# Mutations in a minibinder designed against YusO

An arginine on a helix of YusO set a positive charge beside a nonpolar patch of alanine and valine at the site examined here. The target, a putative HTH-type transcriptional regulator from Acidobacteriota, may be represented by only one of its domains, and the binder was a 72-residue miniprotein.

Target sequence: MDNSPVNDVSCGSHPCPVSAALIEAARTLEMRLEQALTPLQLSLAKFGVLRCLVHEERPLPLSAIAQRQKCVRSNMTQLTDRLEADGLVRRVDDPEDRRAVLAEPTPAGKVAFERAVEVLRAEEERFLMGLSADERGVMTDLVRRFVACEAHVAT

Starting binder sequence: SGEEFKKILKDYLEQLEGIFVYHKNRLKNFLKEKPSEEELEKFMKKIEKQVIEDLEKAYAKFLEKVEEAKKQ

Predicted structure:
């Protein structure tokens, strides 16, 4: 089963090496960002929830958070439980629907979010340190064209 | 205005609470991992530094908002 096109990229009759490089870069960056958050006792998943709640500036139902994070609702309930146990998020009642449960960040959750942003930004800079500003700009443009081509083909 | 200053102060005090609760919970969670004396000492030095940094940033942000409010 490990004979997927991803593992054998080349041009012509073979998979393109650009695709393999993009996948490897994405996975490597994700791994490094996860590792950078570990001393803060956070994950990228927890950070994503905190970011969503902090930017919204109002309590959100768990379903809305799950939709924005593109994850299944059962995973969101478990993730929210862990964030609540950490003191970073709290559940509140919906005044318009007593059956709905909303979530919002605590003051500690806002601090955790701000610290995480600092740590992630520093790790991203270390990841890109070997590239000039011009090279980063070229890479960004190329990746965005790749994503746009994917969207066109998929439709 | 007095309402604007009251909100700035309230936000600052909430941020201070958040800083202390956040780092307290980090220490609590770290202790559950049953660290060695050396690991605990290293973690405590890191926490101390980060608390000071967080408090300094919170205060600087508070002063900045007070100065902005006084310009109006």
């Amino acid at each position: 089963m490990d004979n997927s096109p991803v593992n054998d990229v080349s041009c012509g009759s073979h998979p393109c090496p650009v695709s393999a490089a993009l996948i490897e870069a994405a996975r490597t960056l994700e791994m490094r960002l996860e590792q950078a958050l570990t001393p803060l006792q956070l994950s990228l998943a927890k950070f994503g929830v905190l970011r969503c709640l902090v930017h919204e500036e109002r309590p959100l139902p768990l379903s809305a958070i799950a939709q924005r994070q593109k994850c299944v609702r059962s995973n969101m309930t478990q993730l929210t439980d862990r964030l609540e146990a950490d003191g970073l998020v709290r559940r509140v009642d919906d005044p318009e629907d007593r059956r709905a449960v909303l979530a919002e960040p605590t003051p500690a959750g806002k601090v955790a979010f701000e610290r995480a942003v600092e740590v992630l930004r520093a790790e991203e800079e270390r990841f890109l340190m070997g590239l000039s500003a011009d090279e980063r700009g070229v890479m960004t443009d190329l990746v965005r064209r790749f994503v746009a081509c994917e969207a066109h083909v998929a439709t | 205005s007095g309402e604007e200053f009251k909100k700035i102060l309230k936000d600052y005090l909430e941020q201070l609470e958040g800083i202390f609760v956040y780092h307290k919970n980090r220490l609590k969670n770290f202790l559950k991992e049953k660290p060695s004396e050396e690991e605990l000492e290293k973690f405590m030095k890191k926490i101390e530094k980060q608390v000071i940094e967080d408090l300094e940033k919170a205060y600087a942000k508070f002063l900045e908002k007070v100065e902005e409010a006084k310009k109006q």

All structures and effects came from computational prediction and comparison of interfaces, and none was measured. Each candidate carried one mutation and was compared with the running best.

At the start, Ile19, Val21 and Tyr22 on the binder's first helix covered target Ala108, Val111 and Ala112, while binder Asn25 and Arg26 formed hydrogen bonds with target Asp86 and Gln41, respectively. On the second helix, Gln50, Glu53 and Asp54 gathered around target Arg115, and Lys57 paired with target Glu118.

## Y22E

Y22E was expected to reduce affinity and was not kept. Binder Tyr22 had rested on target Ala108, Val111 and Ala112, whereas the glutamate candidate could not be placed reliably on the target. A carboxylate is costly to remove from water, and these nonpolar side chains probably offered little in return.

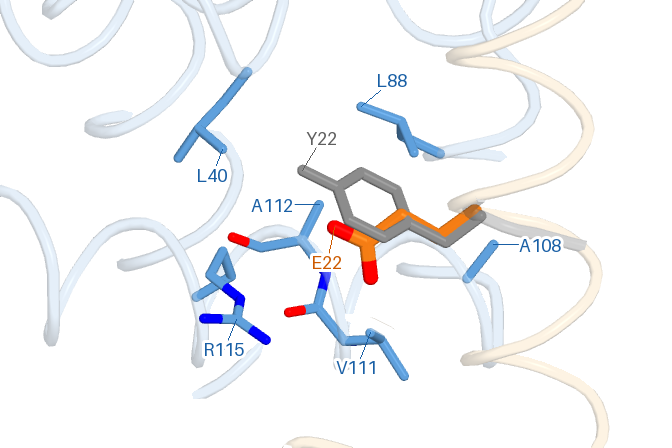
Y22E is overlaid on the earlier pose near target Ala108, Val111 and Ala112, with the old side chain in gray, the new one in orange and target residues in blue. Throughout, dashed lines are the polar contacts of just the one model drawn; only those that persist from model to model count as bonds in the text.

## Y22K

The Y22K candidate was predicted to bind more weakly than the starting design, which remained the running best. The binding mode again became uncertain. Since both charges fared poorly, the likely cause was the exchange of a broad ring for a charged group over the target's nonpolar patch.

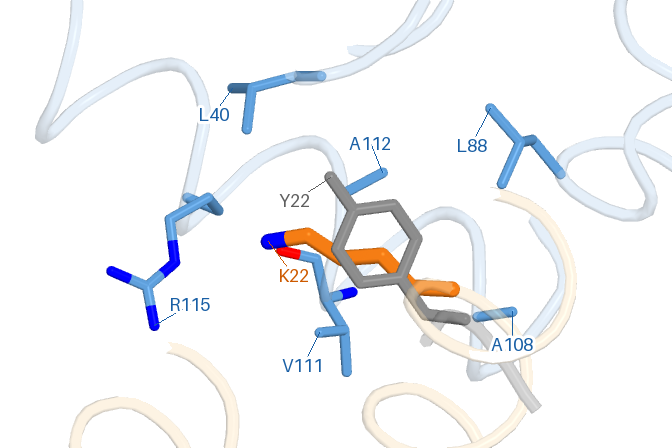
Y22K is overlaid on the earlier pose near target Leu40, Ala108, Val111, Ala112 and Arg115.

## Q50D

Q50D was expected to enhance affinity, and this candidate became the running best. Binder Gln50 had simply packed against target Arg115. Aspartate preserved that packing and added a salt bridge and a hydrogen bond from its own backbone to the arginine. Elsewhere, binder Tyr22 gained a hydrogen bond to the backbone of target Leu40. The gain plausibly came from charge complementarity, even with Glu53 and Asp54 already engaging the same arginine.

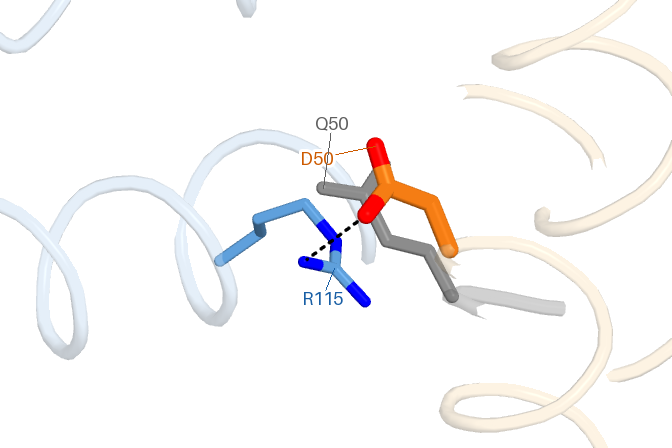
Q50D is shown beside target Arg115.

## G18L

With G18L, the binder was predicted to bind much more weakly, so glycine was retained. Binder Gly18 had only grazed target Pro107, Ala108 and Val111, and the leucine candidate had no dependable pose. Glycine probably let the helices approach closely, leaving no room for a branched side chain.

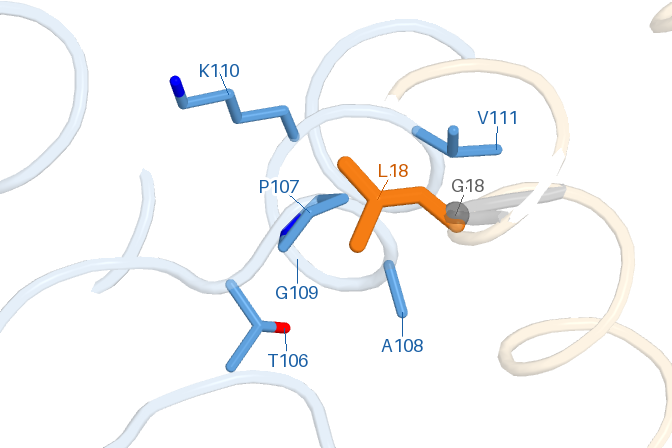
G18L is overlaid on the earlier pose near target Pro107, Ala108 and Val111.

## Y22F

Y22F was expected to enhance affinity substantially and was carried forward with Q50D. Removing the hydroxyl cost the hydrogen bond to the backbone of target Leu40, but the ring stayed on Ala108, Val111 and Ala112 and now also packed against Leu40 and Arg115. Binder Asn29 additionally settled against target Gln41. Together with the glutamate and lysine results, this suggested that the patch preferred a wholly nonpolar ring, whose fit was worth more than the hydrogen bond.

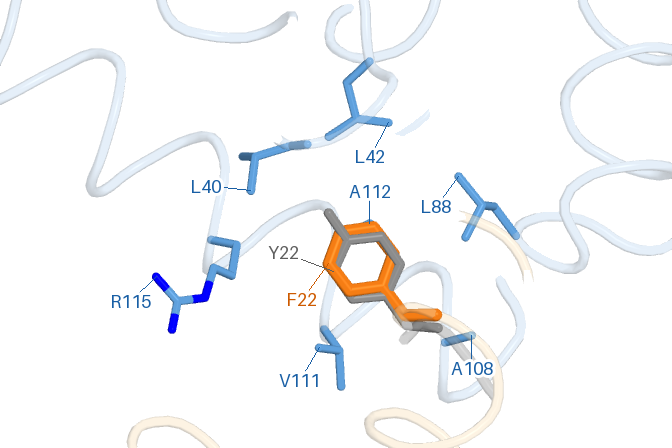
Y22F is shown among target Leu40, Ala108, Val111, Ala112 and Arg115.

## I19L

A reduction in affinity was predicted for I19L, and it was set aside. Isoleucine and leucine both packed against target Val111, so the contacts did not explain the difference. Their different branching may have altered the fit.

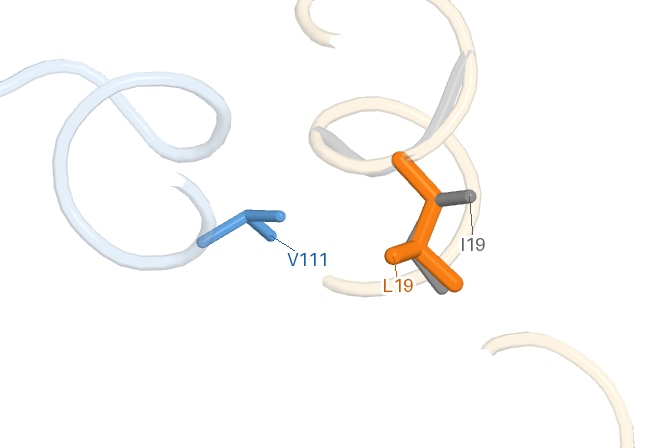
I19L is shown beside target Val111.

## V21T

V21T was expected to leave affinity essentially unchanged and was not adopted. Threonine lay against target Ala108 as valine had, and binder Phe43 came to rest on target Pro39. The position appeared to tolerate a hydroxyl on a side chain of similar shape.

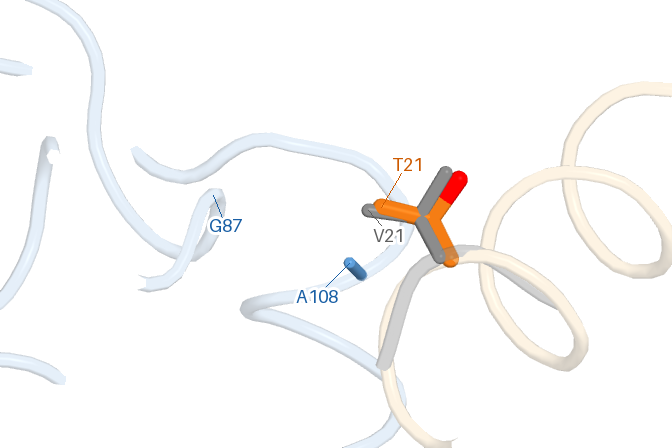
V21T is shown near target Gly87 and Ala108.

## F30P

The candidate carrying F30P was predicted to bind more weakly and was dropped. Binder Phe30 had only brushed target Gln41, and proline made no lasting contact. Binder Asn29 lost a hydrogen bond to target Asp86 and formed one from its backbone to Gln41. Binder Phe43 packed on target Pro39, while binder Lys46 came near the like charge of target Arg115. Proline lacks the amide hydrogen needed for helical bonding, so it may have distorted the first helix and shifted these contacts.

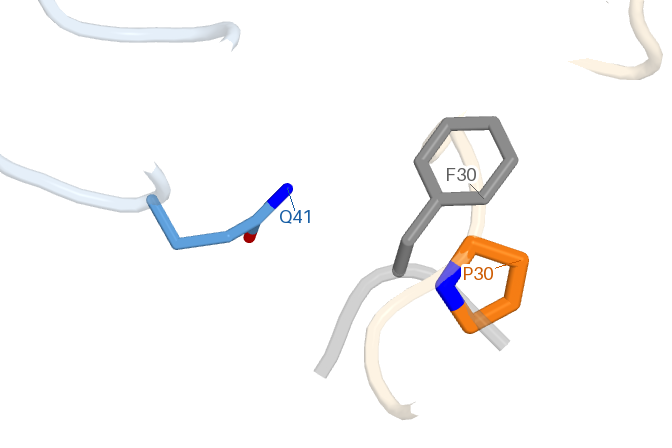
F30P is shown near target Gln41.

## R26Y

R26Y was expected to reduce affinity sharply, and arginine was retained. In the running best, binder Arg26 donated a hydrogen bond to the backbone of target Pro39 and packed along Leu40 and Gln41. Tyrosine packed on Pro39 and Leu40 but lacked that bond and the Gln41 contact. Packing was also lost between binder Ile19 and target Val111, Phe22 and target Leu40, and Asn25 and target Asp86. A rigid ring was probably a poor substitute for the long, flexible arginine, and seemed to unseat the helix.

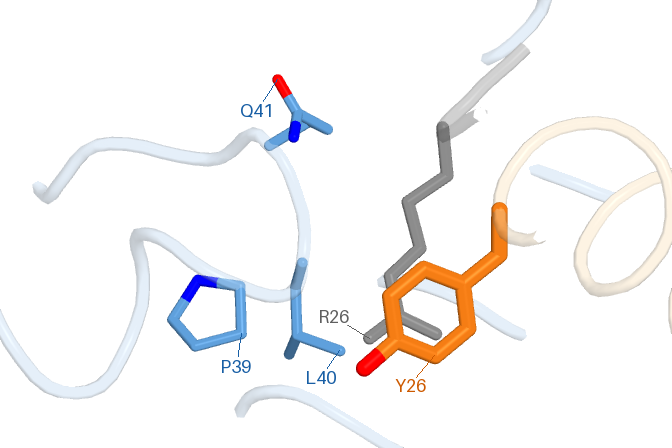
R26Y is shown beside target Pro39, Leu40 and Gln41.

## N25Y

The N25Y candidate was predicted to bind more tightly and became the running best, which now carried Y22F+N25Y+Q50D. Binder Asn25 had packed on target Asp86 and formed a hydrogen bond with its backbone. Tyrosine gave up that bond but packed against target Gln41, Asp86 and Leu88, and made hydrogen bonds to the Gln41 backbone and to target Lys46. Binder Asn29 lost its hydrogen bond to Asp86. A large ring with a polar tip apparently suited this mixed surface, spanning target loops that asparagine was too short to bridge.

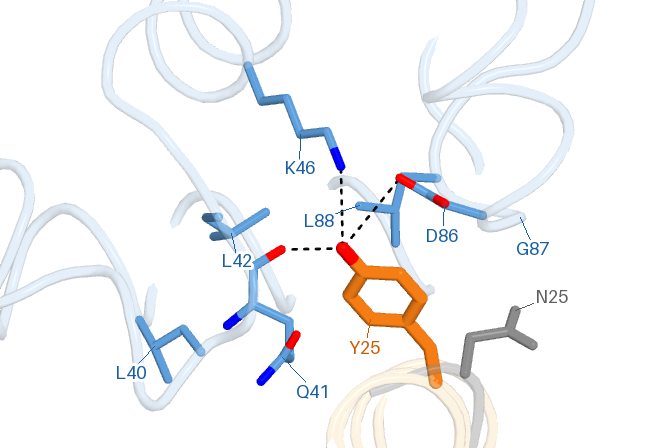
N25Y is shown among target Gln41, Lys46, Asp86 and Leu88.

## K57R

No appreciable change in affinity was predicted for K57R, and lysine stayed. Both residues formed a salt bridge with target Glu118, although arginine also approached the like charge of target Arg115. Either basic side chain seemed adequate.

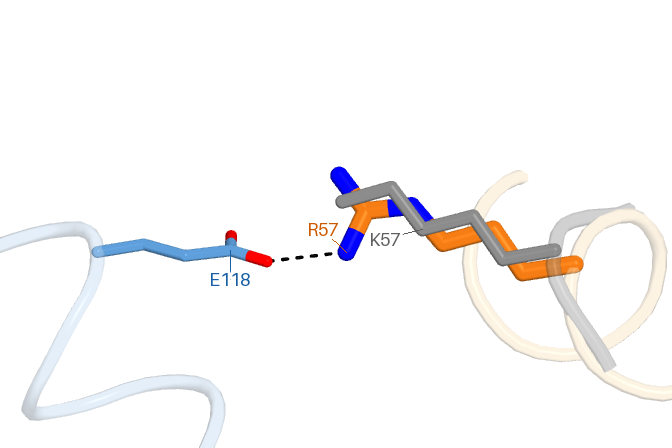
K57R is shown beside target Glu118.

## F30K

With F30K, the binder was predicted to bind about as tightly as the running best, which was unchanged. Like phenylalanine, lysine made only glancing contact with target Gln41. The ring thus seemed dispensable, supporting the inference that proline had acted through the backbone.

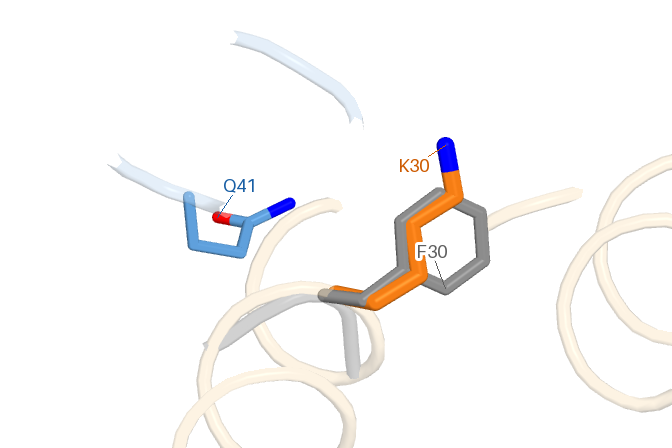
F30K is shown near target Gln41.

## K46E

K46E was expected to have little effect on affinity and was not kept. The binder's Lys46 had no persistent target contact, and glutamate only skimmed target Pro39. The position was probably too peripheral for a charge reversal to matter.

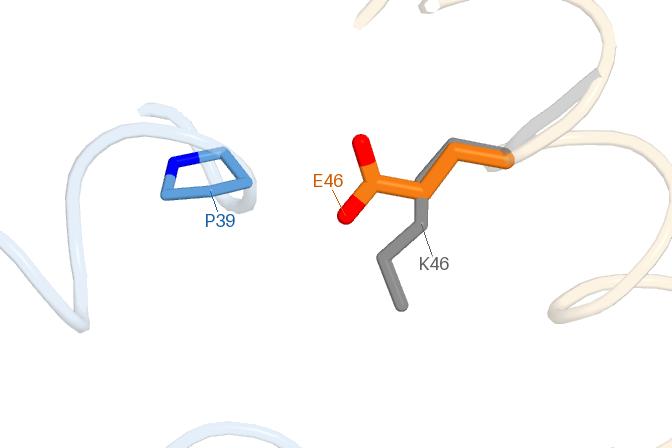
Binder mutation K46E is shown near target Pro39.

## F43M

Predicted affinity stayed about level with F43M, so phenylalanine remained. Methionine packed against target Pro39, which binder Phe43 had touched only lightly, while binder Tyr25 lost its hydrogen bond to target Lys46. These changes may have cancelled, or both may have been minor.

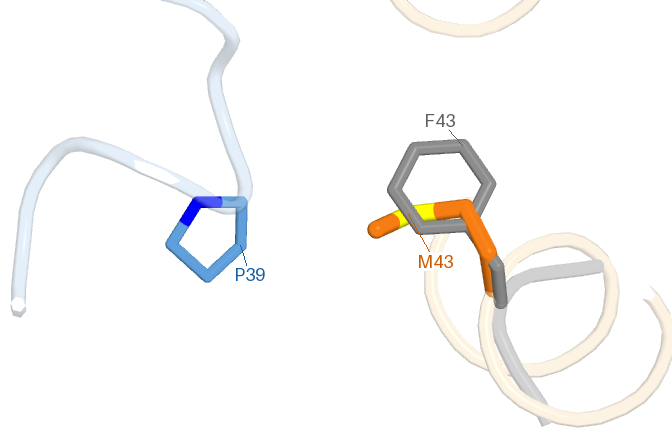
F43M is shown beside target Pro39.

## R26N

R26N was predicted to bind far more weakly and was discarded. Asparagine reproduced both the hydrogen bond from binder Arg26 to the backbone of target Pro39 and the packing on Leu40. Binder Tyr25 lost its bond to target Lys46, but F43M had lost it too without a penalty, so the contacts did not account for the large effect. Arginine's reach or charge, which neither asparagine nor tyrosine supplied, may have mattered.

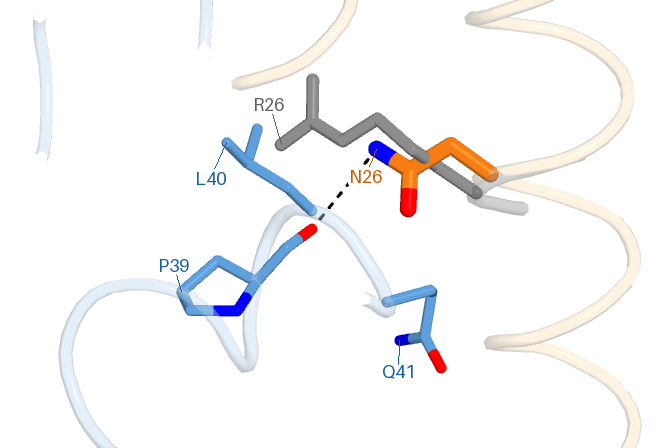
R26N is shown beside target Pro39, Leu40 and Gln41.

## Q15V

Q15V was expected neither to enhance nor to reduce affinity appreciably, and it was not adopted. Glutamine and valine both made only marginal contact with target Val111, suggesting that binder position 15 lay at the fringe of the nonpolar patch.

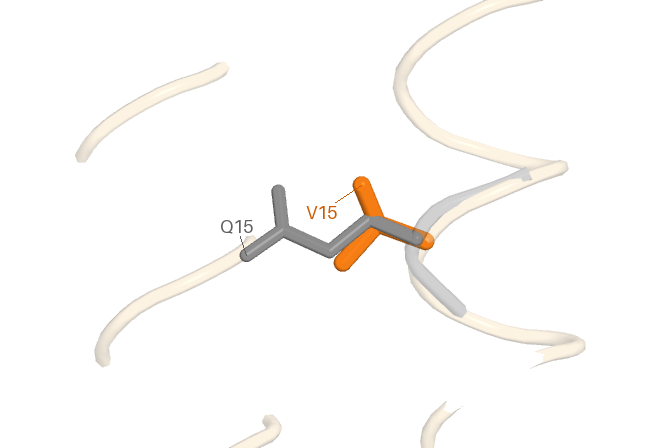
Q15V is shown with no target residue close enough to be drawn.

## F43Q

The F43Q candidate was predicted to bind about as well as the running best and did not replace it. Glutamine turned phenylalanine's slight contact with target Pro39 into a hydrogen bond to its backbone, and binder Tyr25 again lost its bond to target Lys46. As with methionine, an added contact at this edge brought no net benefit.

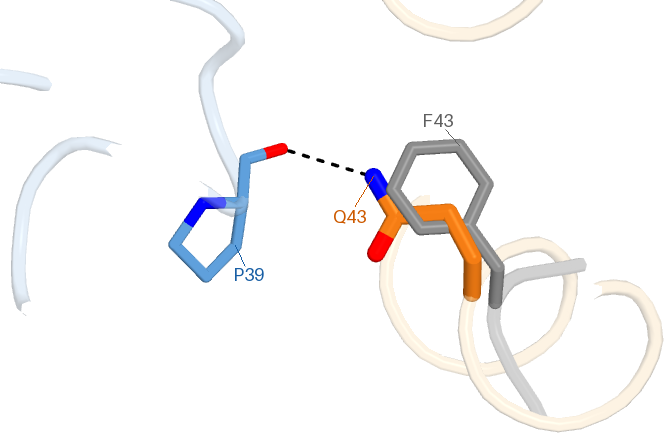
F43Q is shown beside target Pro39.

## The resulting design

The best design overall was Y22F+N25Y+Q50D. It had a confidently modelled interface and was predicted to bind much more tightly than the starting design.

Final binder sequence: SGEEFKKILKDYLEQLEGIFVFHKYRLKNFLKEKPSEEELEKFMKKIEKDVIEDLEKAYAKFLEKVEEAKKQ

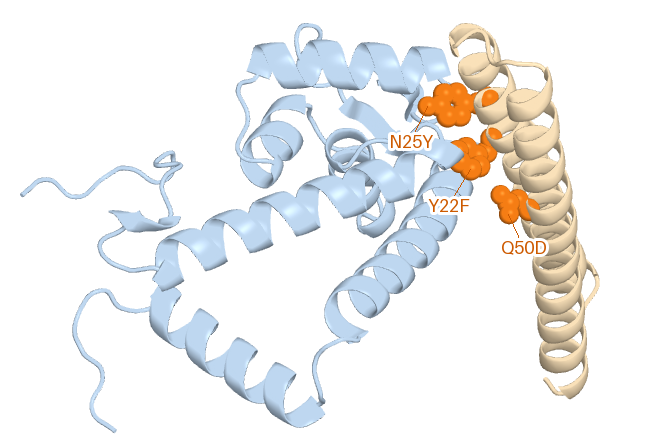
The whole final complex is shown with the target in pale blue, the binder in pale orange and the side chains changed by Y22F+N25Y+Q50D as orange spheres.

## What the predictions favored

On the binder's first helix, the predictions favored a nonpolar ring at position 22, with phenylalanine covering target Leu40, Ala108, Val111, Ala112 and Arg115. Around it, they favored glycine at 18, isoleucine at 19 and a small branched residue at 21. Toward the target's loops, they favored tyrosine at 25, bridging Gln41, Asp86 and Leu88, and arginine at 26, lying against Pro39 and Leu40.

On the second helix, they favored aspartate at 50, joining Glu53 and Asp54 around target Arg115, while either lysine or arginine at 57 served opposite target Glu118. Binder positions 15, 43 and 46 tolerated the changes tried, and position 30 accepted lysine.

The changes to avoid, each expected to reduce affinity, were a charge at 22, leucine at 18 or 19, proline at 30, and replacement of Arg26 by tyrosine or asparagine.